# Reading a Binder Interface on Phosphoglycolate Phosphatase

The target is phosphoglycolate phosphatase from Candidatus Ornithospirochaeta, possibly one domain of it. This enzyme family removes phosphate from phosphoglycolate.

Target sequence: MKAVFFDLDGTIFDTLDDITAAINYALRVYDGEEATKEEVRGYVGKGLRRALSLAVAAKHPNGIVDEEEFSLMFTVMMNYYIHHPAVHTKAYDGIPELLSDLKNGGVKLGIVSNKRNEIVQEIVTTLLPDTFDYVSGEVAGYPLKPDPTLLVSALKKVGSSPAEALYVGDSEVDAETGRRAGIRTFIVSYGFRTEEELRESGIENTINNVETLSEKLKNEMNI

The site is formed by two helical stretches and the loops that follow them. One runs from Y25 to Y30 and ends at D31; the other runs from E68 to H83 and ends at H84. It mixes aromatic and greasy residues (Y25, V29, Y30, L72, V76) with polar and charged ones (R28, D31, E68, E69, N79, H83).

The binder is a 64-residue minibinder that meets the site with helix 1 and helix 3.

Starting sequence: RLELFEEILDKIQKLEDEKDDGIVDVIEKAIDFFKNDDDDDDDDDEIKSMIRVLMRLLKRLERR

A model of the two together, with the target as the first chain:
């Protein structure tokens, strides 16, 4: 079975506004200053817990050095996010059409994300219902990307294999995941990372818009 | 305890989103519960931190 698997954040959905709102809710609960969307873009990339740690270091006047209290702050942030996961989040322009074209061509579609699974499921169900054959965020028993195990397992579940599939993401983590899984991988630069930032991470030949991505995926899938 | 705390946070967020007047009572009862439940463990740091979070949430609501 031909398949295309995608990262969620910065690839299918622009989630930055809702992430910013969740961080800022937690900052306000703890008497910190709010971060701007662009500042939060700089904090994300290695997980939301780390993003919150960076935001606290920048925006909380005394910081939160107590590990247990920080963990509770993160719990507050994630509880807020679970309740408001798709307030501002939208698919990037052209993505719904690209996904429809692949699906009509008989291609299996999937999402594999390091984001908490509850939030991934809610975003996808709300914004792109009945679109994907497989959707997973972080789940117990599977290491996070760049470990390829979840992606390879997900391909098997849709009847695909690394040789029959493509992987699409927006970061060096996605590039490494695809390499380890033996799956041909495309990296986009319209998401959270600029082309320059990706080049600094050693990633060349990025795809800078959804129209070009659509053309590449359809060509590779012979549609 | 963390699981119970998360369940309480979930309920608090639902009440806040609904603008339900019962939210203050729920937070106060949760604070009282954790104050009474901490008598046997003596590693109070986690429970104290949970109480502080609940008090922060309550203080936010008083400012609205």
């Amino acid at each position: 079975m031909k398949a295309v698997f995608f990262d969620l954040d910065g690839t299918i959905f622009d989630t930055l506004d809702d992430i910013t709102a969740a961080i800022n809710y937690a900052l306000r609960v703890y008497d910190g200053e709010e971060a701007t969307k662009e500042e939060v873009r700089g904090y994300v990339g290695k997980g939301l817990r780390r993003a919150l740690s960076l935001a606290v270091a920048a925006k909380h006047p005394n910081g939160i050095v107590d590990e247990e209290e920080f963990s509770l702050m993160f719990t507050v942030m994630m509880n807020y996010y679970i309740h408001h996961p798709a307030v501002h989040t939208k698919a990037y322009d052209g993505i719904p059409e690209l996904l429809s074209d692949l699906k009509n061509g008989g291609v299996k579609l999937g999402i594999v994300s390091n984001k908490r699974n509850e939030i991934v499921q809610e975003i996808v169900t709300t914004l792109l219902p009945d679109t994907f054959d497989y959707v997973s965020g972080e789940v117990a028993g599977y290491p996070l990307k760049p470990d390829p195990t979840l992606l390879v397992s997900a391909l098997k579940k849709v009847g695909s294999s690394p040789a029959e599939a493509l992987y699409v993401g927006d970061s060096e983590v996605d590039a490494e995941t695809g390499r380890r899984a033996g799956i041909r991988t495309f990296i986009v630069s319209y998401g959270f990372r600029t082309e320059e930032e990706l080049r600094e991470s050693g990633i060349e030949n990025t795809i800078n818009n959804v129209e070009t991505l659509s053309e590449k995926l359809k060509n590779e899938m012979n549609i | 305890r963390l699981e119970l705390f998360e369940e309480i946070l979930d309920k608090i967020q639902k009440l806040e989103d609904e603008k339900d007047d019962g939210i203050v009572d729920v937070i106060e009862k949760a604070i009282d519960f954790f104050k009474n439940d901490d008598d046997d463990d003596d590693d109070d740091d986690e429970i104290k931190s949970m109480i502080r979070v609940l008090m922060r949430l309550l203080k936010r609501l008083e400012r609205r």

Structures and outcomes alike are computed, not measured: each effect reported here rests on how a structure prediction model scores the interface. Each design below modifies the best design so far, which at first is the starting one.

## 1. F5Y, S49D, R52N, L57I

Problem: F5 sits on helix 1; S49, R52 and L57 sit on helix 3. What happens when they become Y, D, N and I together?

Solution: The design is expected to be a weaker binder, so the starting design stays the best so far. Y5 still covers target L72 and adds T75, and I57 stays on V29. But R52 gives up its salt bridge with E69, and D49 lands near D66 and E68. Negative charge facing negative charge probably hurts, though the four replacements can't be separated.

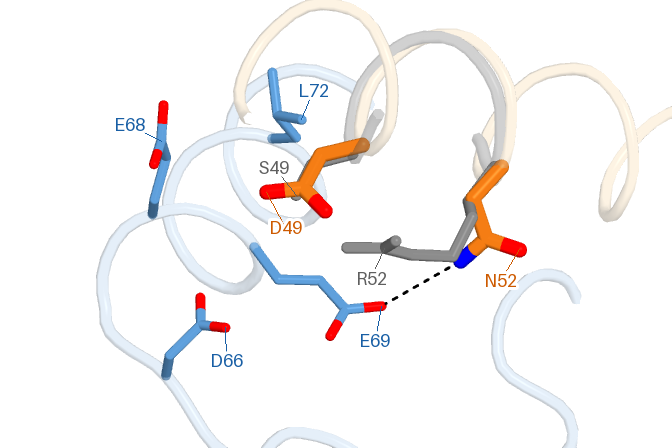
Replacements S49D and R52N near target D66, E68, E69 and L72, with the old side chains gray, the new ones orange and the target's residues blue. The close-ups each come from a single predicted structure, whose polar contacts are dashed; the description keeps to bonds found in a majority of the models.

## 2. L9W, Q13D

Problem: Both positions are on helix 1. Can L9 grow into a W while Q13 shortens to a D?

Solution: The pair is predicted to be severely damaging, and the best design so far is unchanged. L9 originally rests on T75, V76 and N79, and its backbone hydrogen-bonds to N79; Q13 lies against H83 and H84. With the replacements, the model finds no placement it trusts. The bulk of W may not fit where L sat, but D13 could equally be at fault.

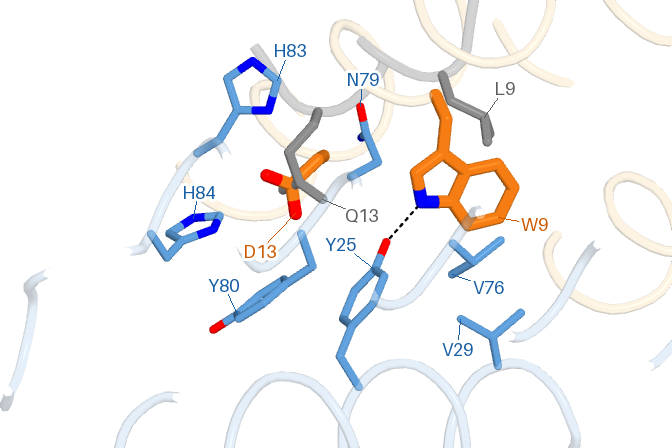
Replacements L9W and Q13D near target Y25, V29, V76, N79, Y80, H83 and H84.

## 3. D45K, E46M

Problem: D45 and E46 open the helix 3 contact surface, close to acidic E68 on the target. What do a K and an M do there?

Solution: The change is predicted to be harmless, neither gain nor loss, and it is not carried forward. D45 leaves an unfavorable like-charge approach to E68, yet K45 makes only slight contact with that residue. E46 trades its backbone hydrogen bond to E68 for M46 packing on E68 and L72. Perhaps these small shifts offset one another.

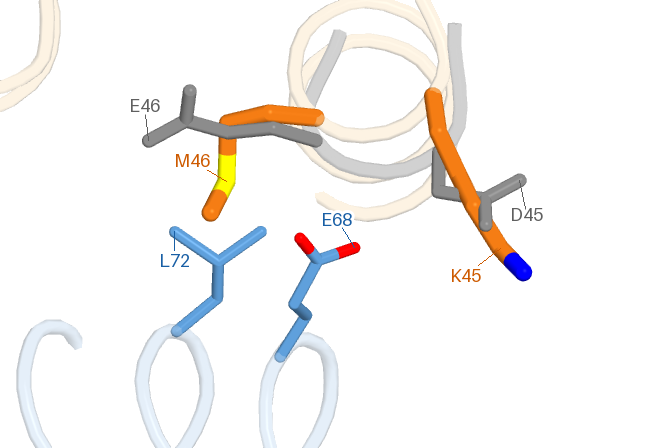
Replacements E46M and D45K near target E68 and L72.

## 4. E16Q, D17A, D45H, V53R

Problem: Two acidic residues on helix 1 become Q and A, while on helix 3 D45 becomes H and V53 becomes R. Does the interface hold?

Solution: This design is predicted to impair binding heavily, so the best so far stays put. The lost partners are clear: E16 hydrogen-bonds to Y25, D17 to H84, and V53 packs on L72. No confident placement remains to show what replaces them. A charged R in place of greasy V against L72 is a plausible problem, but not an isolated one.

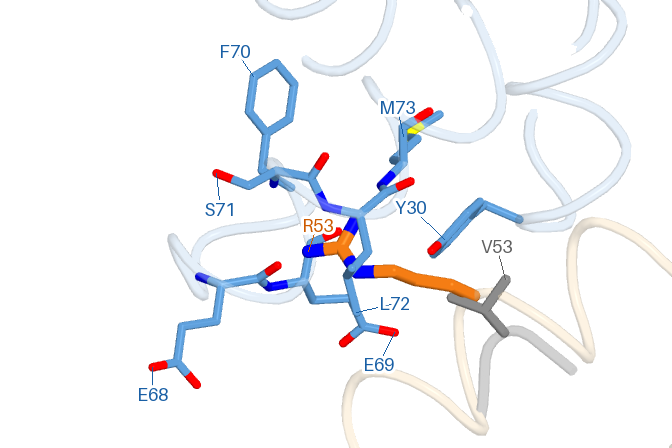
Replacement V53R, laid onto the earlier design's pose, near target Y30, E68, E69, F70, S71, L72 and M73.

## 5. D45G, R52K

Problem: On helix 3, D45 loses its side chain and R52 becomes K, keeping its positive charge. Does that matter?

Solution: The replacements are predicted to be tolerated, with no real change, and the best design so far remains. G45 removes the like charge near E68. K52 only grazes E69, where R52 forms a salt bridge. Losing that bridge costs little here, which suggests it isn't essential in this setting.

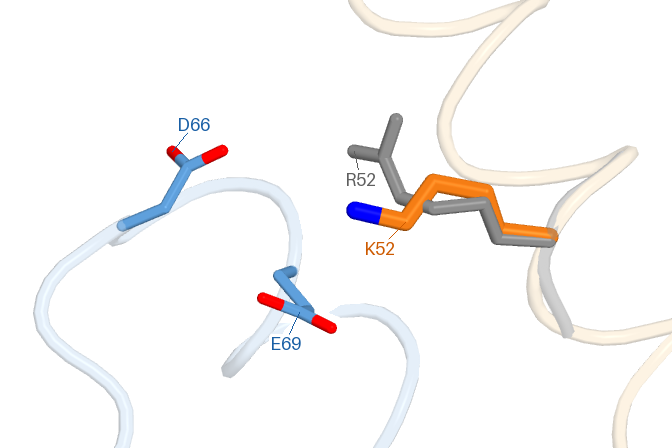
Replacement R52K near target D66 and E69.

## 6. S49G, R60Y

Problem: Further along helix 3, S49 becomes G and R60 becomes Y. How does the site respond?

Solution: The design is predicted to improve binding, and it becomes the best so far. R60 lies on Y25 and V29 but brings its positive charge close to R28. Y60 covers all three without that charge clash, a likely advantage. R63 also gains a hydrogen bond to the backbone of R28. S49 had little contact to lose, though G49's own share is unknown.

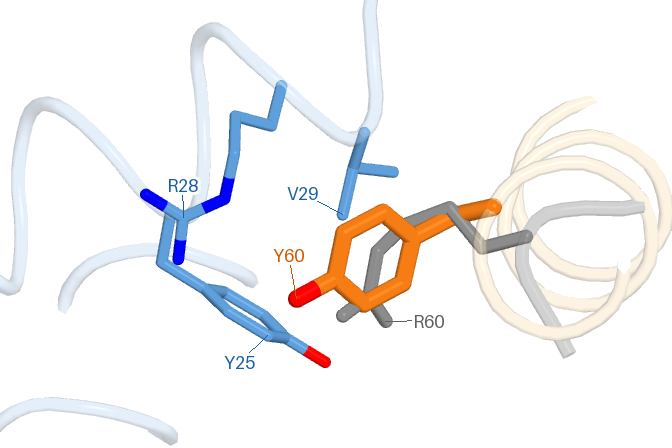
Replacement R60Y near target Y25, R28 and V29.

## 7. E6D, E16D, R56L, L57D

Problem: Two helix 1 acids are shortened, and on helix 3 R56 turns greasy while L57 turns acidic. What survives?

Solution: Very little: the design is predicted to be strongly harmful, and the best so far is kept. Before, E6 packs on T75, E16 bonds to Y25, R56 bridges D31 and E69 while resting on Y30, and L57 packs on V29. Afterward the model has no confident pose to offer. Placing a charged D against V29 is one reasonable suspect among four.

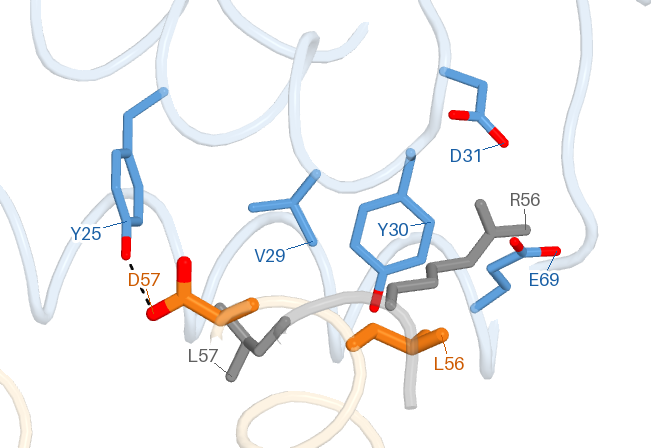
Replacements R56L and L57D near target Y25, V29, Y30, D31 and E69.

## 8. V53T, R56H

Problem: Both positions are on helix 3. Can V53 become a T and R56 an H?

Solution: Yes, as far as the model can tell: the pair is predicted to be harmless, but brings no gain and isn't carried forward. T53 swaps packing on L72 for a hydrogen bond to Y30. H56 drops the salt bridges with D31 and E69 yet packs on V29 and Y30. Its aromatic ring may help compensate for the lost charge pairing.

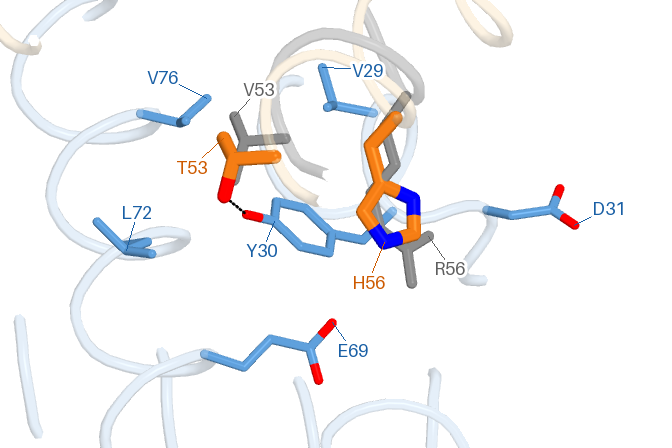
Replacements R56H and V53T near target V29, Y30, D31, E69, L72 and V76.

## 9. R52L, R56Q

Problem: Two helix 3 arginines become uncharged, one L and one Q. Is the site indifferent?

Solution: The design is expected to be a much weaker binder, leaving the best so far in place. R52 was already only brushing E69, and L52 holds no lasting contact. R56 loses both salt bridges, and Q56 just skims V29 and Y30. Q lacks both the charge of R and the ring of H, a likely weakness here.

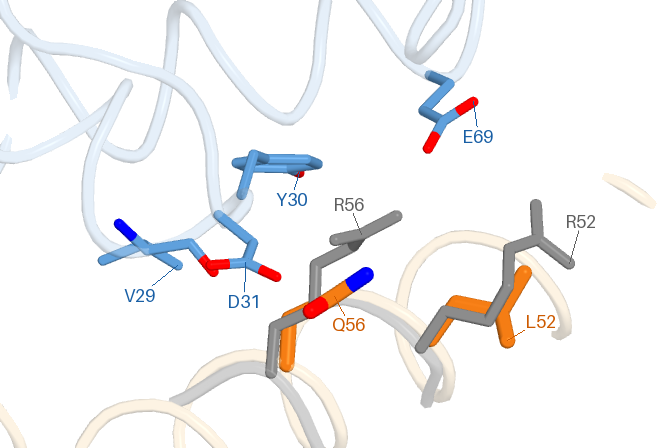
Replacements R56Q and R52L near target V29, Y30, D31 and E69.

## 10. D17E, Y60H

Problem: D17 on helix 1 gains length as E, and Y60 on helix 3 becomes another ring, H. Are these gentle swaps?

Solution: Not by prediction: together they are computed to be greatly damaging, and the best so far stands. E17 keeps D17's hydrogen bond to H84, while H60 keeps Y25 and V29 but leaves R28. Elsewhere, the L9 backbone bond to N79 disappears. These modest losses don't fully explain so large a drop.

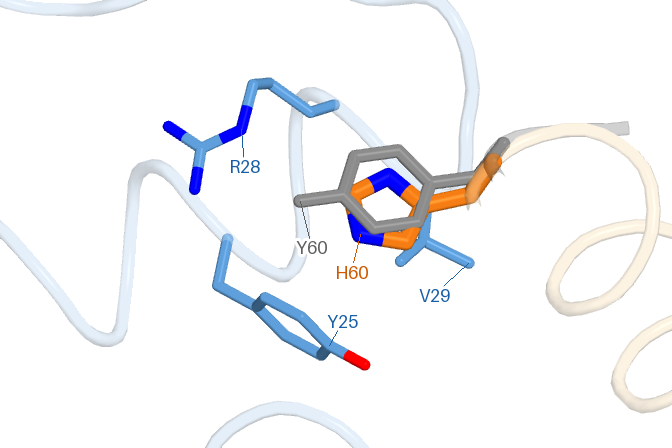
Replacement Y60H near target Y25, R28 and V29.

## 11. L9A, R52K

Problem: On helix 1, L9 is cut down to A; on helix 3, R52 becomes K. How much does the L side chain matter?

Solution: Apparently not much: the design is predicted to be tolerated at about the same level, and the best so far is retained. A9 gives up T75 and V76 but keeps its backbone bond to N79. K52 gains a salt bridge with D66, and F5 picks up V76. These gains may balance the lost greasy contact.

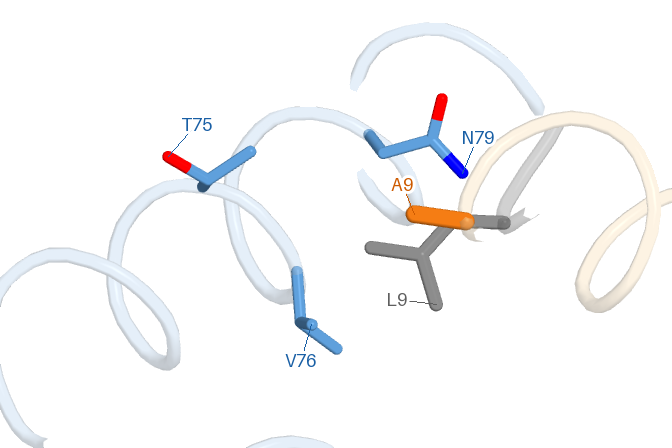
Replacement L9A near target T75, V76 and N79.

## 12. E16K, E46D, G49R, R56M

Problem: E16 on helix 1 reverses its charge; on helix 3, E46 shortens, G49 becomes R and R56 becomes M. What is the net effect?

Solution: The design is predicted to be far worse at binding, so nothing is carried forward. R49 does gain salt bridges with D66 and E69. Against that, K16 nearly loses Y25, and M56 keeps Y30 but not the bridges to D31 and E69. New charge pairs evidently don't guarantee a net gain.

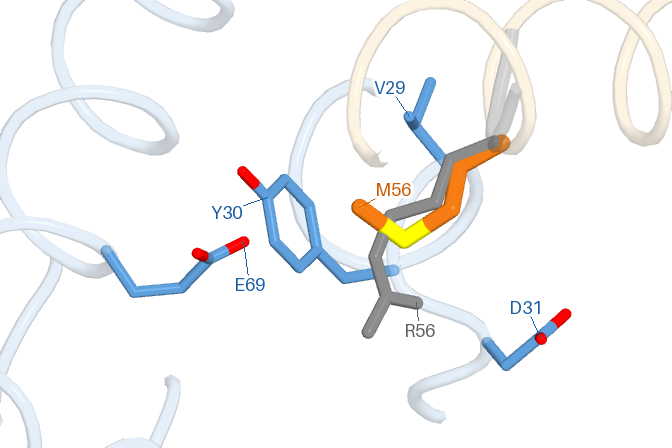
Replacement R56M near target V29, Y30, D31 and E69.

## 13. E6T, Q13L, E46I, Y60F

Problem: Three polar residues, E6 and Q13 on helix 1 and E46 on helix 3, become T, L and I, and Y60 loses its hydroxyl as F. Does a greasier face help?

Solution: It is predicted to be markedly harmful, and the best design so far holds. L13 actually spreads over Y25, N79, Y80 and H83, though it leaves H84. T6 nearly lets go of T75, F60 no longer covers V29, and the L9 backbone bond to N79 is lost. More greasy contact at one position doesn't rescue the whole.

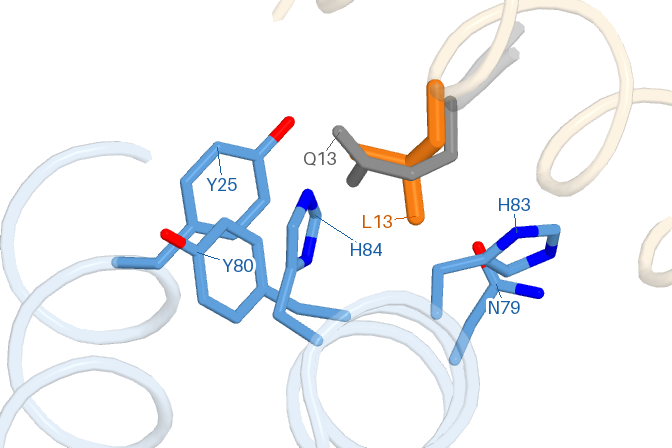
Replacement Q13L near target Y25, N79, Y80, H83 and H84.

## 14. D17M, R56K

Problem: D17 on helix 1 becomes a greasy M, and R56 on helix 3 becomes K, with the same charge. Which properties count?

Solution: The pair is predicted to impair binding severely, and the best so far is untouched. M17 packs on H83 and H84 but can't replace D17's side-chain hydrogen bond to H84, a likely cost. K56 packs on V29 and Y30, yet the salt bridges to D31 and E69 are gone despite the kept charge.

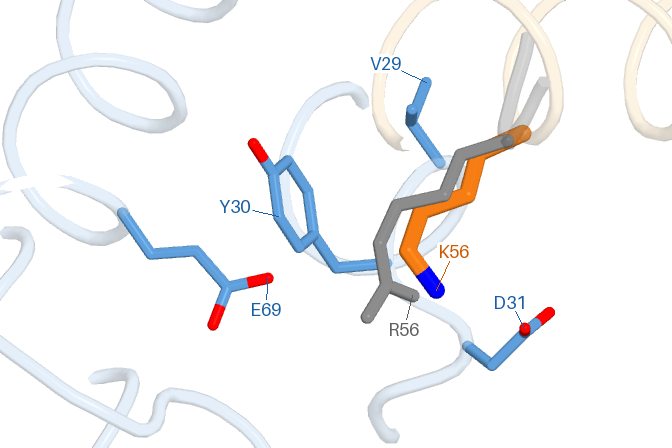
Replacement R56K near target V29, Y30, D31 and E69.

## 15. L2F, D10S, M50F, R56H

Problem: On helix 1, L2 becomes F and D10 becomes S; on helix 3, M50 becomes F and R56 becomes H. How do they combine?

Solution: The set is predicted to be advantageous and becomes the best design so far. F2 reaches T75, where L2 had no steady partner, and F50 packs on L72, which M50 only grazed. S10 keeps the bond to H83 and adds a backbone one to N79. H56 trades its salt bridges for V29 and Y30. The added aromatic contact probably helps, although L9 loses its packing and no single replacement can take the credit.

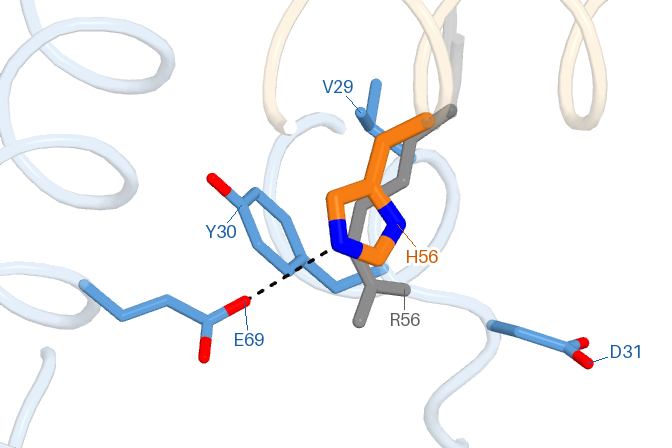
Replacement R56H near target V29, Y30, D31 and E69.

## 16. F2E, D17Y, G49A, L57G

Problem: On helix 1, F2 becomes E and D17 becomes Y; on helix 3, G49 becomes A and L57 becomes G. Can the interface absorb this?

Solution: The design is expected to be a far weaker binder, so the previous best is kept. F2 had packed on T75, D17 had bonded to H84, and L57 had covered V29. The model no longer places the binder with confidence. G57 has no side chain to cover V29, a probable loss, but the four effects remain entangled.

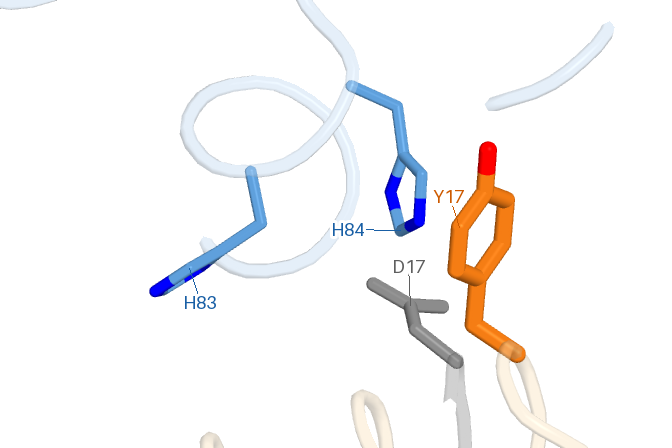
Replacement D17Y near target H83 and H84.

## The best design overall

The best overall is design 15, carrying L2F, D10S, S49G, M50F, R56H and R60Y. It is predicted to be a far stronger binder than the start; whether it really binds is untested.

Final sequence: RFELFEEILSKIQKLEDEKDDGIVDVIEKAIDFFKNDDDDDDDDDEIKGFIRVLMHLLKYLERR

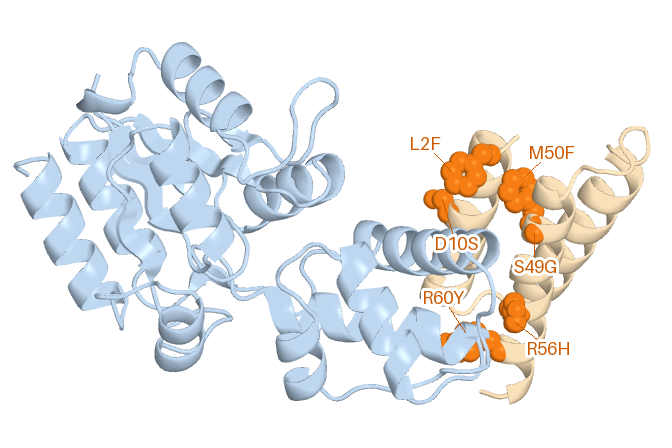
The whole final complex, with the target pale blue, the binder pale orange and the side chains that differ from the start as orange spheres.

## What this target wants from a binder

The predictions favor a greasy and aromatic strip on helix 3. F50 and V53 cover L72, H56 covers V29 and Y30, L57 covers V29, and Y60 spans Y25, R28 and V29. At position 57, I, D and G all appear in designs that lose ground, so L is the safest choice. At 60, Y does better than R in a paired change, while H and F occur only in losing sets. At 56, H is the one replacement for R that appears without a loss; L, Q, M and K all come in badly weakened designs.

Helix 1 calls for polar side chains toward its far end. Q13 and E16 reach Y25, and D17 reaches H84; every replacement tried at these three positions belongs to a losing set, though never alone. S10 bonds to H83, and F2 supplies a contact with T75. Position 9 accepts a small A, while W appears only in a failed pair.

Near E68 and E69, the predictions favor avoiding extra negative charge, as D49 hints. Position 52 tolerates K, and 45 tolerates K or G in the pairs tried. Finally, a new salt bridge or a larger greasy contact is no promise of improvement: what the rest of the interface gives up matters too.